A methionine on the face of a helix is the most distinctive residue of this site, where three side chains of the starting binder converge. The target is a histidine-containing phosphotransfer (HPt) domain protein from Desulfonatronum thiosulfatophilum, and the binder is a 113-residue nanobody. All structures and effects described here come from a prediction model, and real binding may differ.

Target sequence: MAPNLLENTQTDQAVSAVFDREGLLRRLMGDEEMVFSIMDMFLKTAAERISELNTRFEKNDMPAIWNEAHAIKGSALNAGFSAIAEVGVRLEQAAKEQDVAHISNLLIELERQYNLAQRFHRQQ

Starting nanobody: EVQLVESGGGVVQPGGSLRLSCVASRITVGTSFMAWYRQTPGNQRDWLATINSEGYKGYADSVKGRFTVSRDNAKNTVYLQMNSLRPEDTALYYCRDITRDYWGQGTLVTVSS

The predicted pose of the binder on its target:
């Protein structure tokens, strides 16, 4: 079954946002070992923060959601995971607005983007 | 404007230890992606170790088990503990803020008998 007509399966932009691997590699002077290490460190950290985000969401702890989203945003940018960073930005704003329904949807999106990032990392 | 100042280099015998320091100004090491590199004449700088803003650490295979990166946020300082030093560890050692792409001036380590 083909994806729906409104989706981002024209994935060049979304793929680029998940995979600024070449940009990271250039910033790290071509050191593939370093790139792998930085991606690995981020993904381990992100898994813990996503778990914490879900816990804080269950408790309706908006300041904690903002703090975790802020941390994910920063670390994702440093590791080249632009799509995850974008979700982090949106989570910050949704927490500030106390928009529970939007946060719920963004947490689902974060999990999807994390899983994509993890699969790409493992294929290297 | 940002300054990273490495220190602690010197001459040691093979098998010896040294601890390098990188004191930062105008940035906060505890929220930065910091790394150690080294360079021998005529070669590119080689990555050795990274510590991210959350304290997770990564190492190049060539130094894993011998070198340890750490930081002291109160002193705004990143460290590289180097044990079991070998002559091939002789190099100019650099601290780098990966996030902002700033480099220190380097500290020289010489391992020779």
């Amino acid at each position: 079954m083909a994806p729906n007509l409104l989706e981002n399966t024209q994935t060049d932009q979304a793929v680029s946002a998940v995979f600024d691997r070449e940009g990271l590699l250039r910033r790290l002077m071509g050191d593939e070992e370093m790139v792998f290490s930085i991606m690995d460190m981020f993904l381990k950290t992100a898994a813990e923060r996503i778990s914490e985000l879900n816990t804080r969401f269950e408790k309706n702890d908006m300041p904690a959601i903002w703090n975790e989203a802020h941390a994910i945003k920063g670390s994702a940018l440093n590791a080249g995971f632009s799509a995850i960073a974008e979700v982090g930005v949106r989570l910050e704003q949704a927490a500030k607005e106390q928009d529970v329904a939007h946060i719920s949807n963004l947490l689902i999106e974060l999990e999807r983007q994390y899983n994509l990032a993890q699969r790409f990392h493992r294929q290297q | 404007e940002v300054q990273l100042v490495e220190s602690g280099g010197g001459v040691v015998q093979p098998g010896g230890s040294l601890r390098l320091s990188c004191v930062a100004s105008r940035i906060t090491v505890g929220t930065s992606f910091m790394a150690w590199y080294r360079q021998t004449p005529g070669n590119q700088r080689d990555w050795l170790a990274t510590i991210n803003s959350e304290g997770y650490k990564g190492y190049a295979d060539s130094v894993k088990g011998r070198f340890t990166v750490s930081r002291d946020n109160a002193k705004n300082t990143v460290y590289l503990q180097m044990n079991s030093l070998r002559p091939e560890d002789t190099a100019l050692y650099y601290c780098r803020d990966i996030t902002r792409d700033y480099w220190g001036q380097g500290t020289l380590v010489t391992v020779s008998s």

Numbering runs sequentially along each chain rather than following an antibody scheme. The methionine is the target's Met41, met by the binder's Phe33, Asn52 and Tyr56. Nearby, the binder's framework residues Tyr37, Trp47 and Trp103 cover a patch that includes the target's Met29 and Met34. Each variant is compared with the parent sequence, meaning the best design so far.

## Variant 1: T50N

T50N, in CDR2, is predicted to be strongly deleterious. The binder's Thr50 only grazes the target's Met34 and Met41, yet with asparagine the model finds no reliable binding arrangement. A polar amide may suit these greasy neighbours less well than threonine with its methyl group.

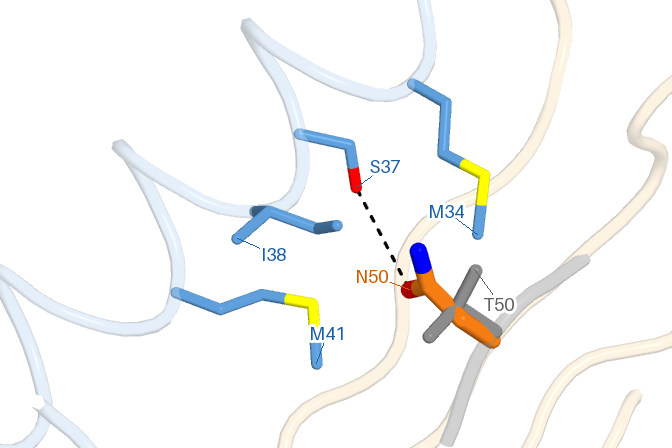
T50N beside the target's Met34 and Met41, with the old side chain gray, the new one orange and target residues blue. Throughout, dashed lines are the polar contacts of just the one model drawn; the discussion ignores those that don't recur across predictions.

## Variant 2: E54L and Y56R

With E54L and Y56R, both in CDR2, the modelled interaction gets much weaker. The binder's Glu54 lies against the target's Thr45 and forms a salt bridge with Arg49, while its Tyr56 covers Met41 and hydrogen-bonds to Glu48. The variant gives up both the acid and the ring and has no dependable placement. Neither change can be blamed separately.

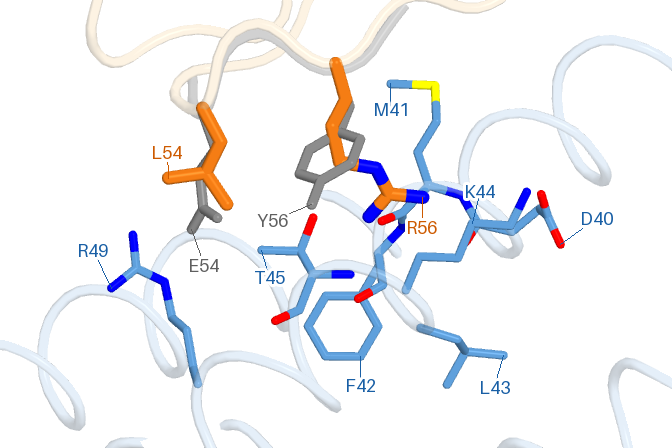
Y56R and E54L, laid onto the earlier design's pose, near the target's Met41, Thr45 and Arg49.

## Variant 3: T28S

T28S, in CDR1, is predicted to be neutral. Neither residue makes a lasting contact with the target, so removing a methyl group here probably leaves the interface undisturbed. The parent sequence stays.

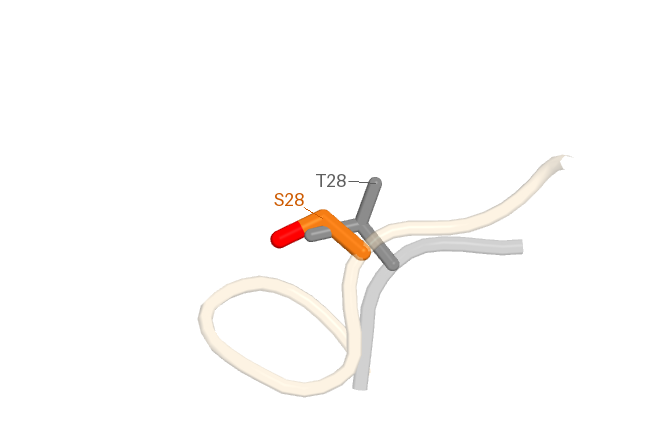
T28S, with no target residue close enough to be drawn.

## Variant 4: E54A

E54A comes out about level in the prediction. Alanine loses the salt bridge to the target's Arg49 but still rests on Thr45, and the binder's Asn52 gains a hydrogen bond to that threonine. The gain may offset the loss, or the bridge may be worth little, as is common for exposed ion pairs. The change is not kept.

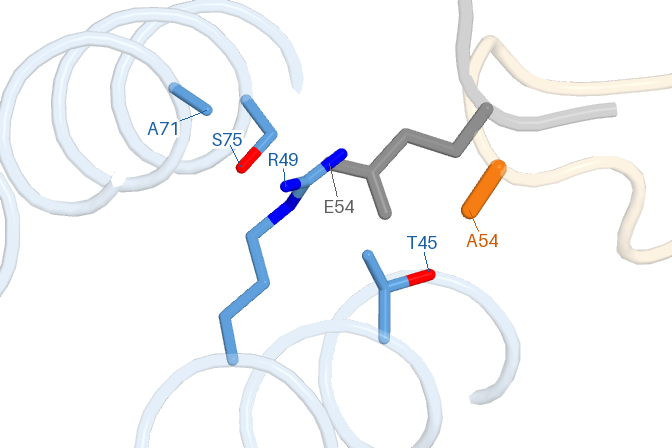
E54A near the target's Thr45 and Arg49.

## Variant 5: E54D and I98N

Combining E54D with I98N in CDR3 gives what is expected to be a weaker binder. Aspartate shortens the side chain that reaches the target's Arg49, and asparagine puts a polar group where isoleucine meets the target's Met34. Either could explain why the model no longer docks the binder with confidence.

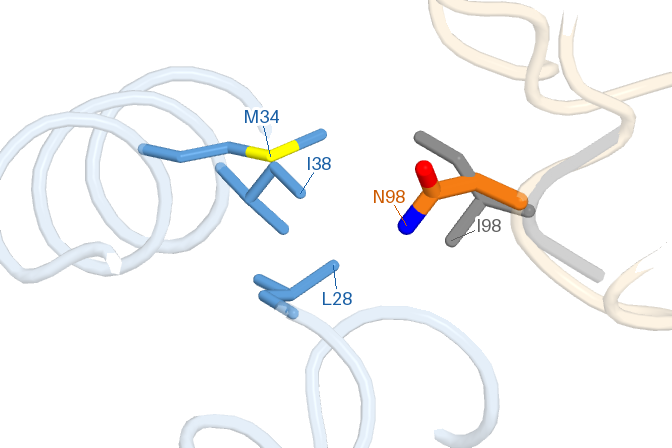
I98N, laid onto the earlier design's pose, near the target's Leu28, Met34 and Ile38.

## Variant 6: T50G

T50G is predicted to bind far worse. Glycine removes the side chain that brushes the target's Met34 and Met41, and no convincing complex forms. Those light contacts hardly explain so large an effect. Since asparagine also fares badly, threonine's branched shape may be supporting the binder's own strand.

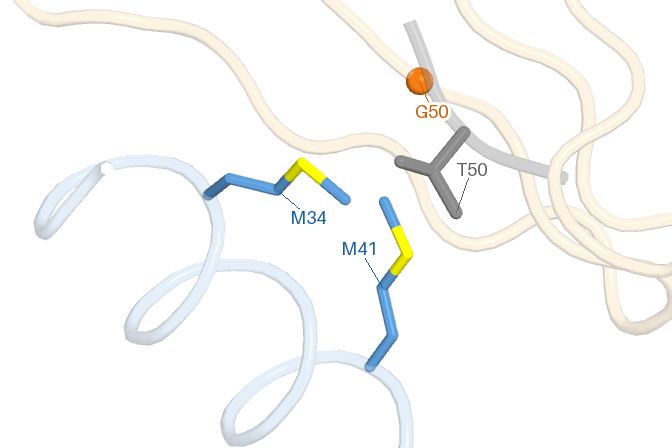
T50G beside the target's Met34 and Met41.

## Variant 7: F33L and T99S

F33L in CDR1, together with T99S in CDR3, is predicted to be beneficial. The binder's Phe33 touches the target's Ile38, Met41 and Asn78, whereas leucine here contacts only Ile38. Ser99 keeps threonine's hydrogen bond to the target's Asn78 without packing against it.

Smaller side chains may let the two surfaces settle together more comfortably, although the contacts do not show this and neither change can take the credit alone. Both enter the parent sequence.

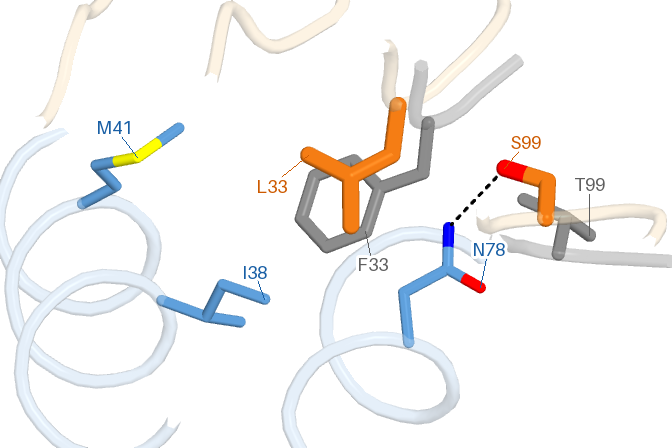
F33L and T99S with the target's Ile38, Met41 and Asn78.

## Variant 8: N52T

N52T, in CDR2, falls far behind in the prediction. The binder's Asn52 sits against the target's Met41, and with threonine the complex becomes uncertain. Threonine is also small and polar, but it branches next to the backbone and lacks the amide, so the fit may depend on asparagine's particular geometry.

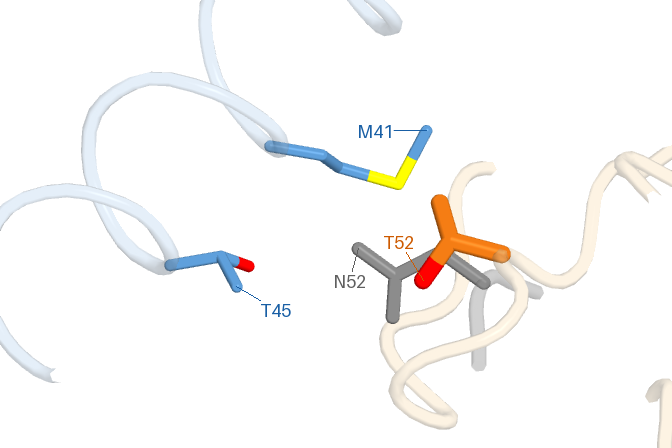
N52T near the target's Met41 and Thr45.

## Variant 9: R96L

The modelled interaction weakens sharply with R96L, in CDR3. The binder's Arg96 donates a hydrogen bond to the backbone of the target's Arg27, while leucine makes no consistent contact. A backbone carbonyl needs a donor that can reach it, and leucine is both shorter and nonpolar.

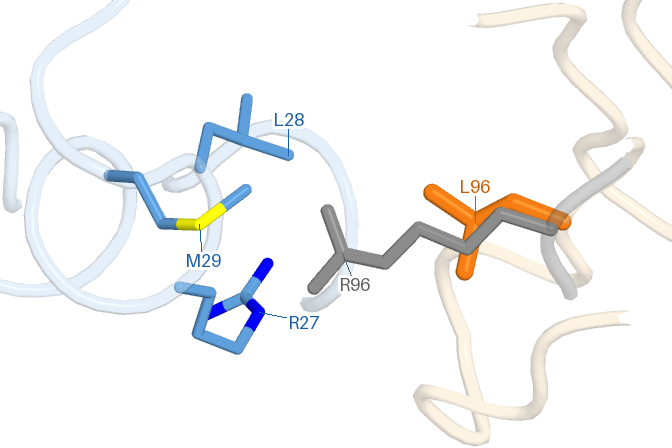
R96L near the target's Arg27, Leu28 and Met29.

## Variant 10: G58M

G58M, in CDR2, is expected to make a much weaker binder. Gly58 just skims the target's Ser37 and Met41, and methionine leaves the binder without a well-defined position. Where the backbone passes so near a helix, there may be no room for a long side chain.

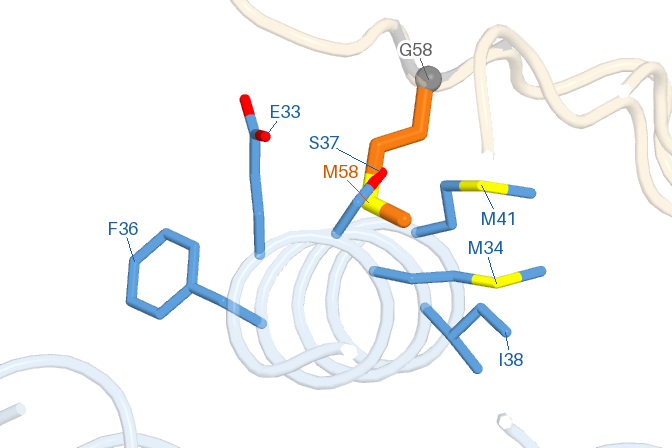
G58M, laid onto the earlier design's pose, near the target's Ser37 and Met41.

## Variant 11: Y59R and R96Y

Y59R in CDR2, paired with R96Y, is predicted to be highly deleterious. The binder's Tyr59 has only marginal contact with the target's Glu33 and Ser37, while its Arg96 holds the backbone of Arg27. The variant has no trustworthy docking. Losing Arg96 could suffice, given R96L, so this says little about position 59.

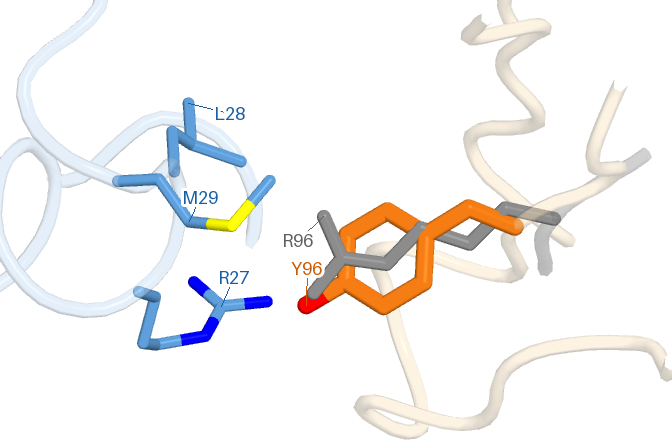
R96Y near the target's Arg27, Leu28 and Met29.

## Variant 12: E54D and I98A

With E54D and I98A, the nanobody is predicted to bind much worse. In the current parent sequence, Glu54 lies against the target's Thr45 and Arg49, and Ile98 against its Leu28 and Met34. Both side chains shrink, and the model cannot place the binder reliably. As in variant 5, their effects are entangled.

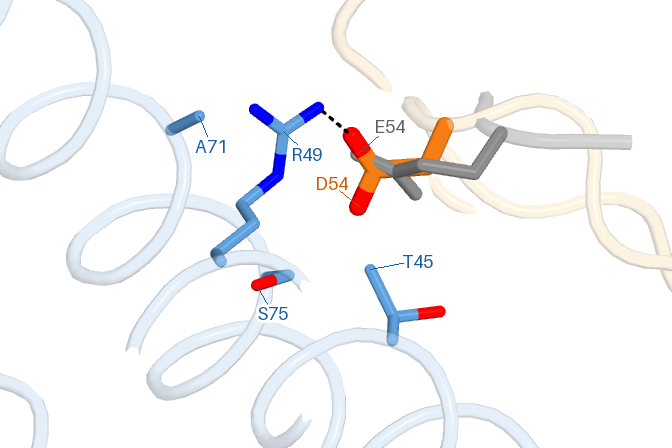
E54D near the target's Thr45 and Arg49.

## Variant 13: Y56S and S99Y

Y56S with S99Y comes out well behind in the prediction, by a large margin. The binder's Tyr56 spans the target's Met41, Lys44 and Thr45 and hydrogen-bonds to Glu48, a reach serine cannot match. Meanwhile, a bulky ring replaces the small serine that bonds to the target's Asn78. Lost packing, crowding or both could account for the uncertain complex.

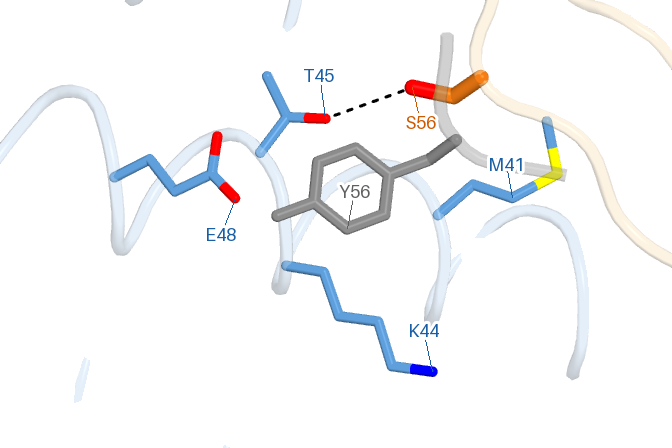
Y56S with the target's Met41, Lys44, Thr45 and Glu48.

## Variant 14: T50Y and R96F

T50Y plus R96F is expected to be a far weaker binder. Thr50, now packed against the target's Met41, becomes a ring that may not fit, and phenylalanine cannot donate arginine's hydrogen bond to the target's Arg27 backbone. No clear arrangement emerges. Both positions have already proved sensitive alone, so either could be responsible.

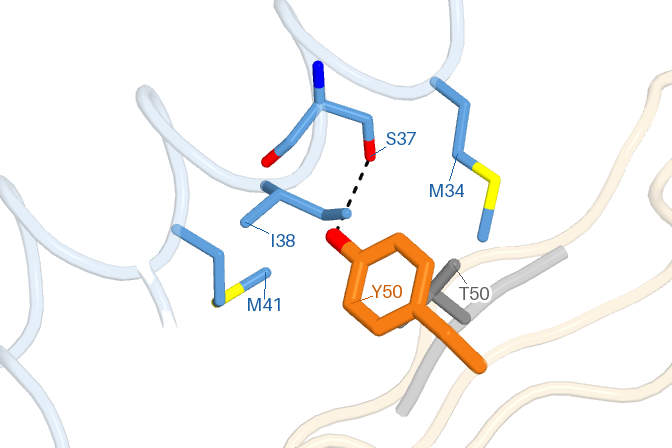
T50Y near the target's Met34, Ser37, Ile38 and Met41.

## Variant 15: E54L and G58Y

E54L and G58Y together make the modelled interaction far weaker. Leucine cannot pair with the target's Arg49 as glutamate does, tyrosine adds bulk where glycine skirts its Ser37 and Met41, and the docking becomes unreliable. Crowding at position 58 would agree with G58M, but leucine's share remains unknown.

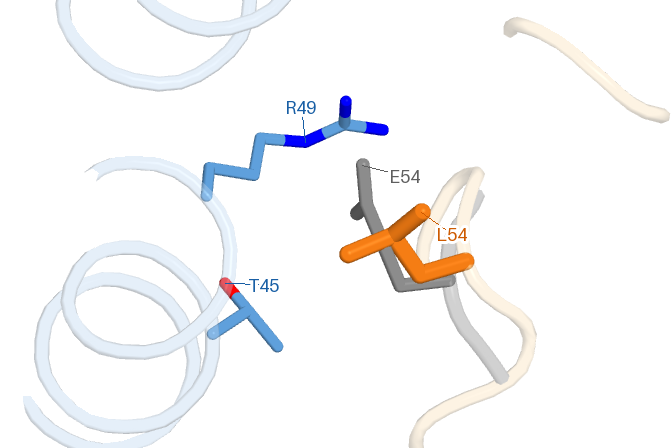
E54L near the target's Thr45 and Arg49.

## Variant 16: N52M

N52M is predicted to be severely deleterious. Methionine might seem a natural partner for the target's Met41, which Asn52 touches, but the model settles on no complex. With both a branched polar residue and a longer hydrophobic one disfavored, the position appears to need asparagine's shape or its amide.

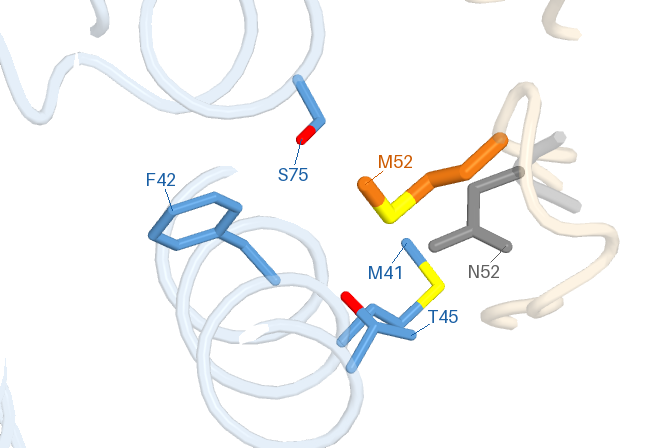
N52M near the target's Met41, Phe42 and Thr45.

## Variant 17: I98A

On its own, I98A is predicted to bind far worse. Isoleucine fills the space against the target's Leu28 and Met34, and with only a methyl group there the binder has no secure placement. This change is enough to explain variant 12, and together with variant 5 it suggests a need for hydrophobic bulk.

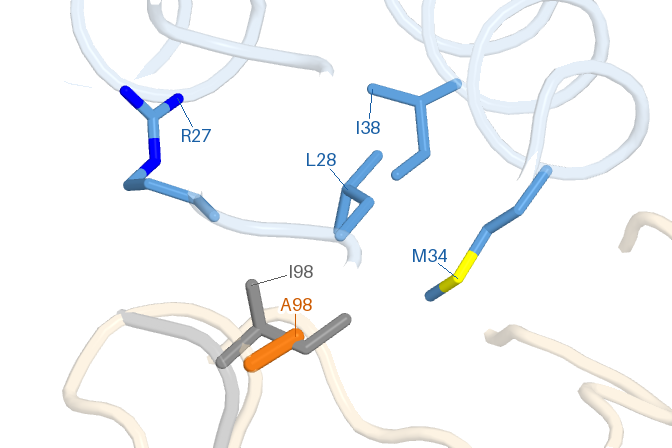
I98A with the target's Arg27, Leu28, Met34 and Ile38.

## Variant 18: E54A

E54A, now alongside Leu33 and Ser99, comes out ahead in the prediction. Alanine again keeps the contact with the target's Thr45 and gives up Arg49, so the salt bridge appears dispensable. The contacts do not explain why a change that was neutral earlier helps here, though the altered background may matter. It joins the parent sequence.

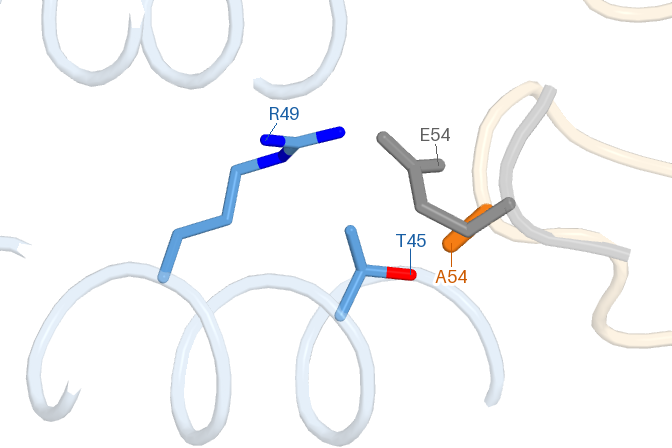
E54A beside the target's Thr45 and Arg49.

## The resulting design

The best design overall carries F33L, E54A and T99S. It is predicted to bind far better than the starting nanobody, and its interface is modelled with confidence.

Final sequence: EVQLVESGGGVVQPGGSLRLSCVASRITVGTSLMAWYRQTPGNQRDWLATINSAGYKGYADSVKGRFTVSRDNAKNTVYLQMNSLRPEDTALYYCRDISRDYWGQGTLVTVSS

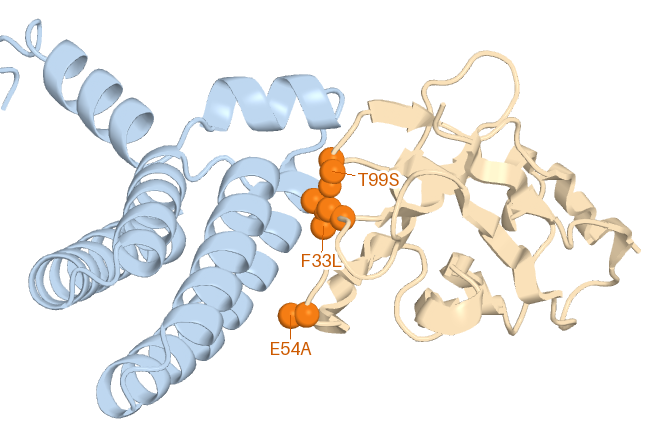
The whole final complex, with the target pale blue, the binder pale orange and side chains that differ from the start as orange spheres.

## What this target wants

Around the target's Met41, the predictions favor a closely fitted CDR2: threonine at 50, asparagine at 52 and glycine at 58. In the final model, Asn52 also hydrogen-bonds to the target's Thr45, and alanine suffices at 54. The binder's Tyr56 lies along the helix and bonds to Glu48, though it is never changed alone.

In CDR3, they favor arginine at 96 as a long donor to the target's Arg27 backbone, and a bulky hydrophobe at 98 against its Leu28 and Met34. Leucine at 33 and serine at 99 are favored as a pair, facing the target's Ile38 and Asn78. The framework's Tyr37, Trp47 and Trp103 cover the target's Met29 and Met34 throughout the starting and final designs, but go untested.

The predictions argue against replacing Thr50 or Asn52, adding bulk at 58, losing the arginine at 96, or shrinking Ile98. They favor a snug fit on the methionine-rich surface over a salt bridge to the target's Arg49.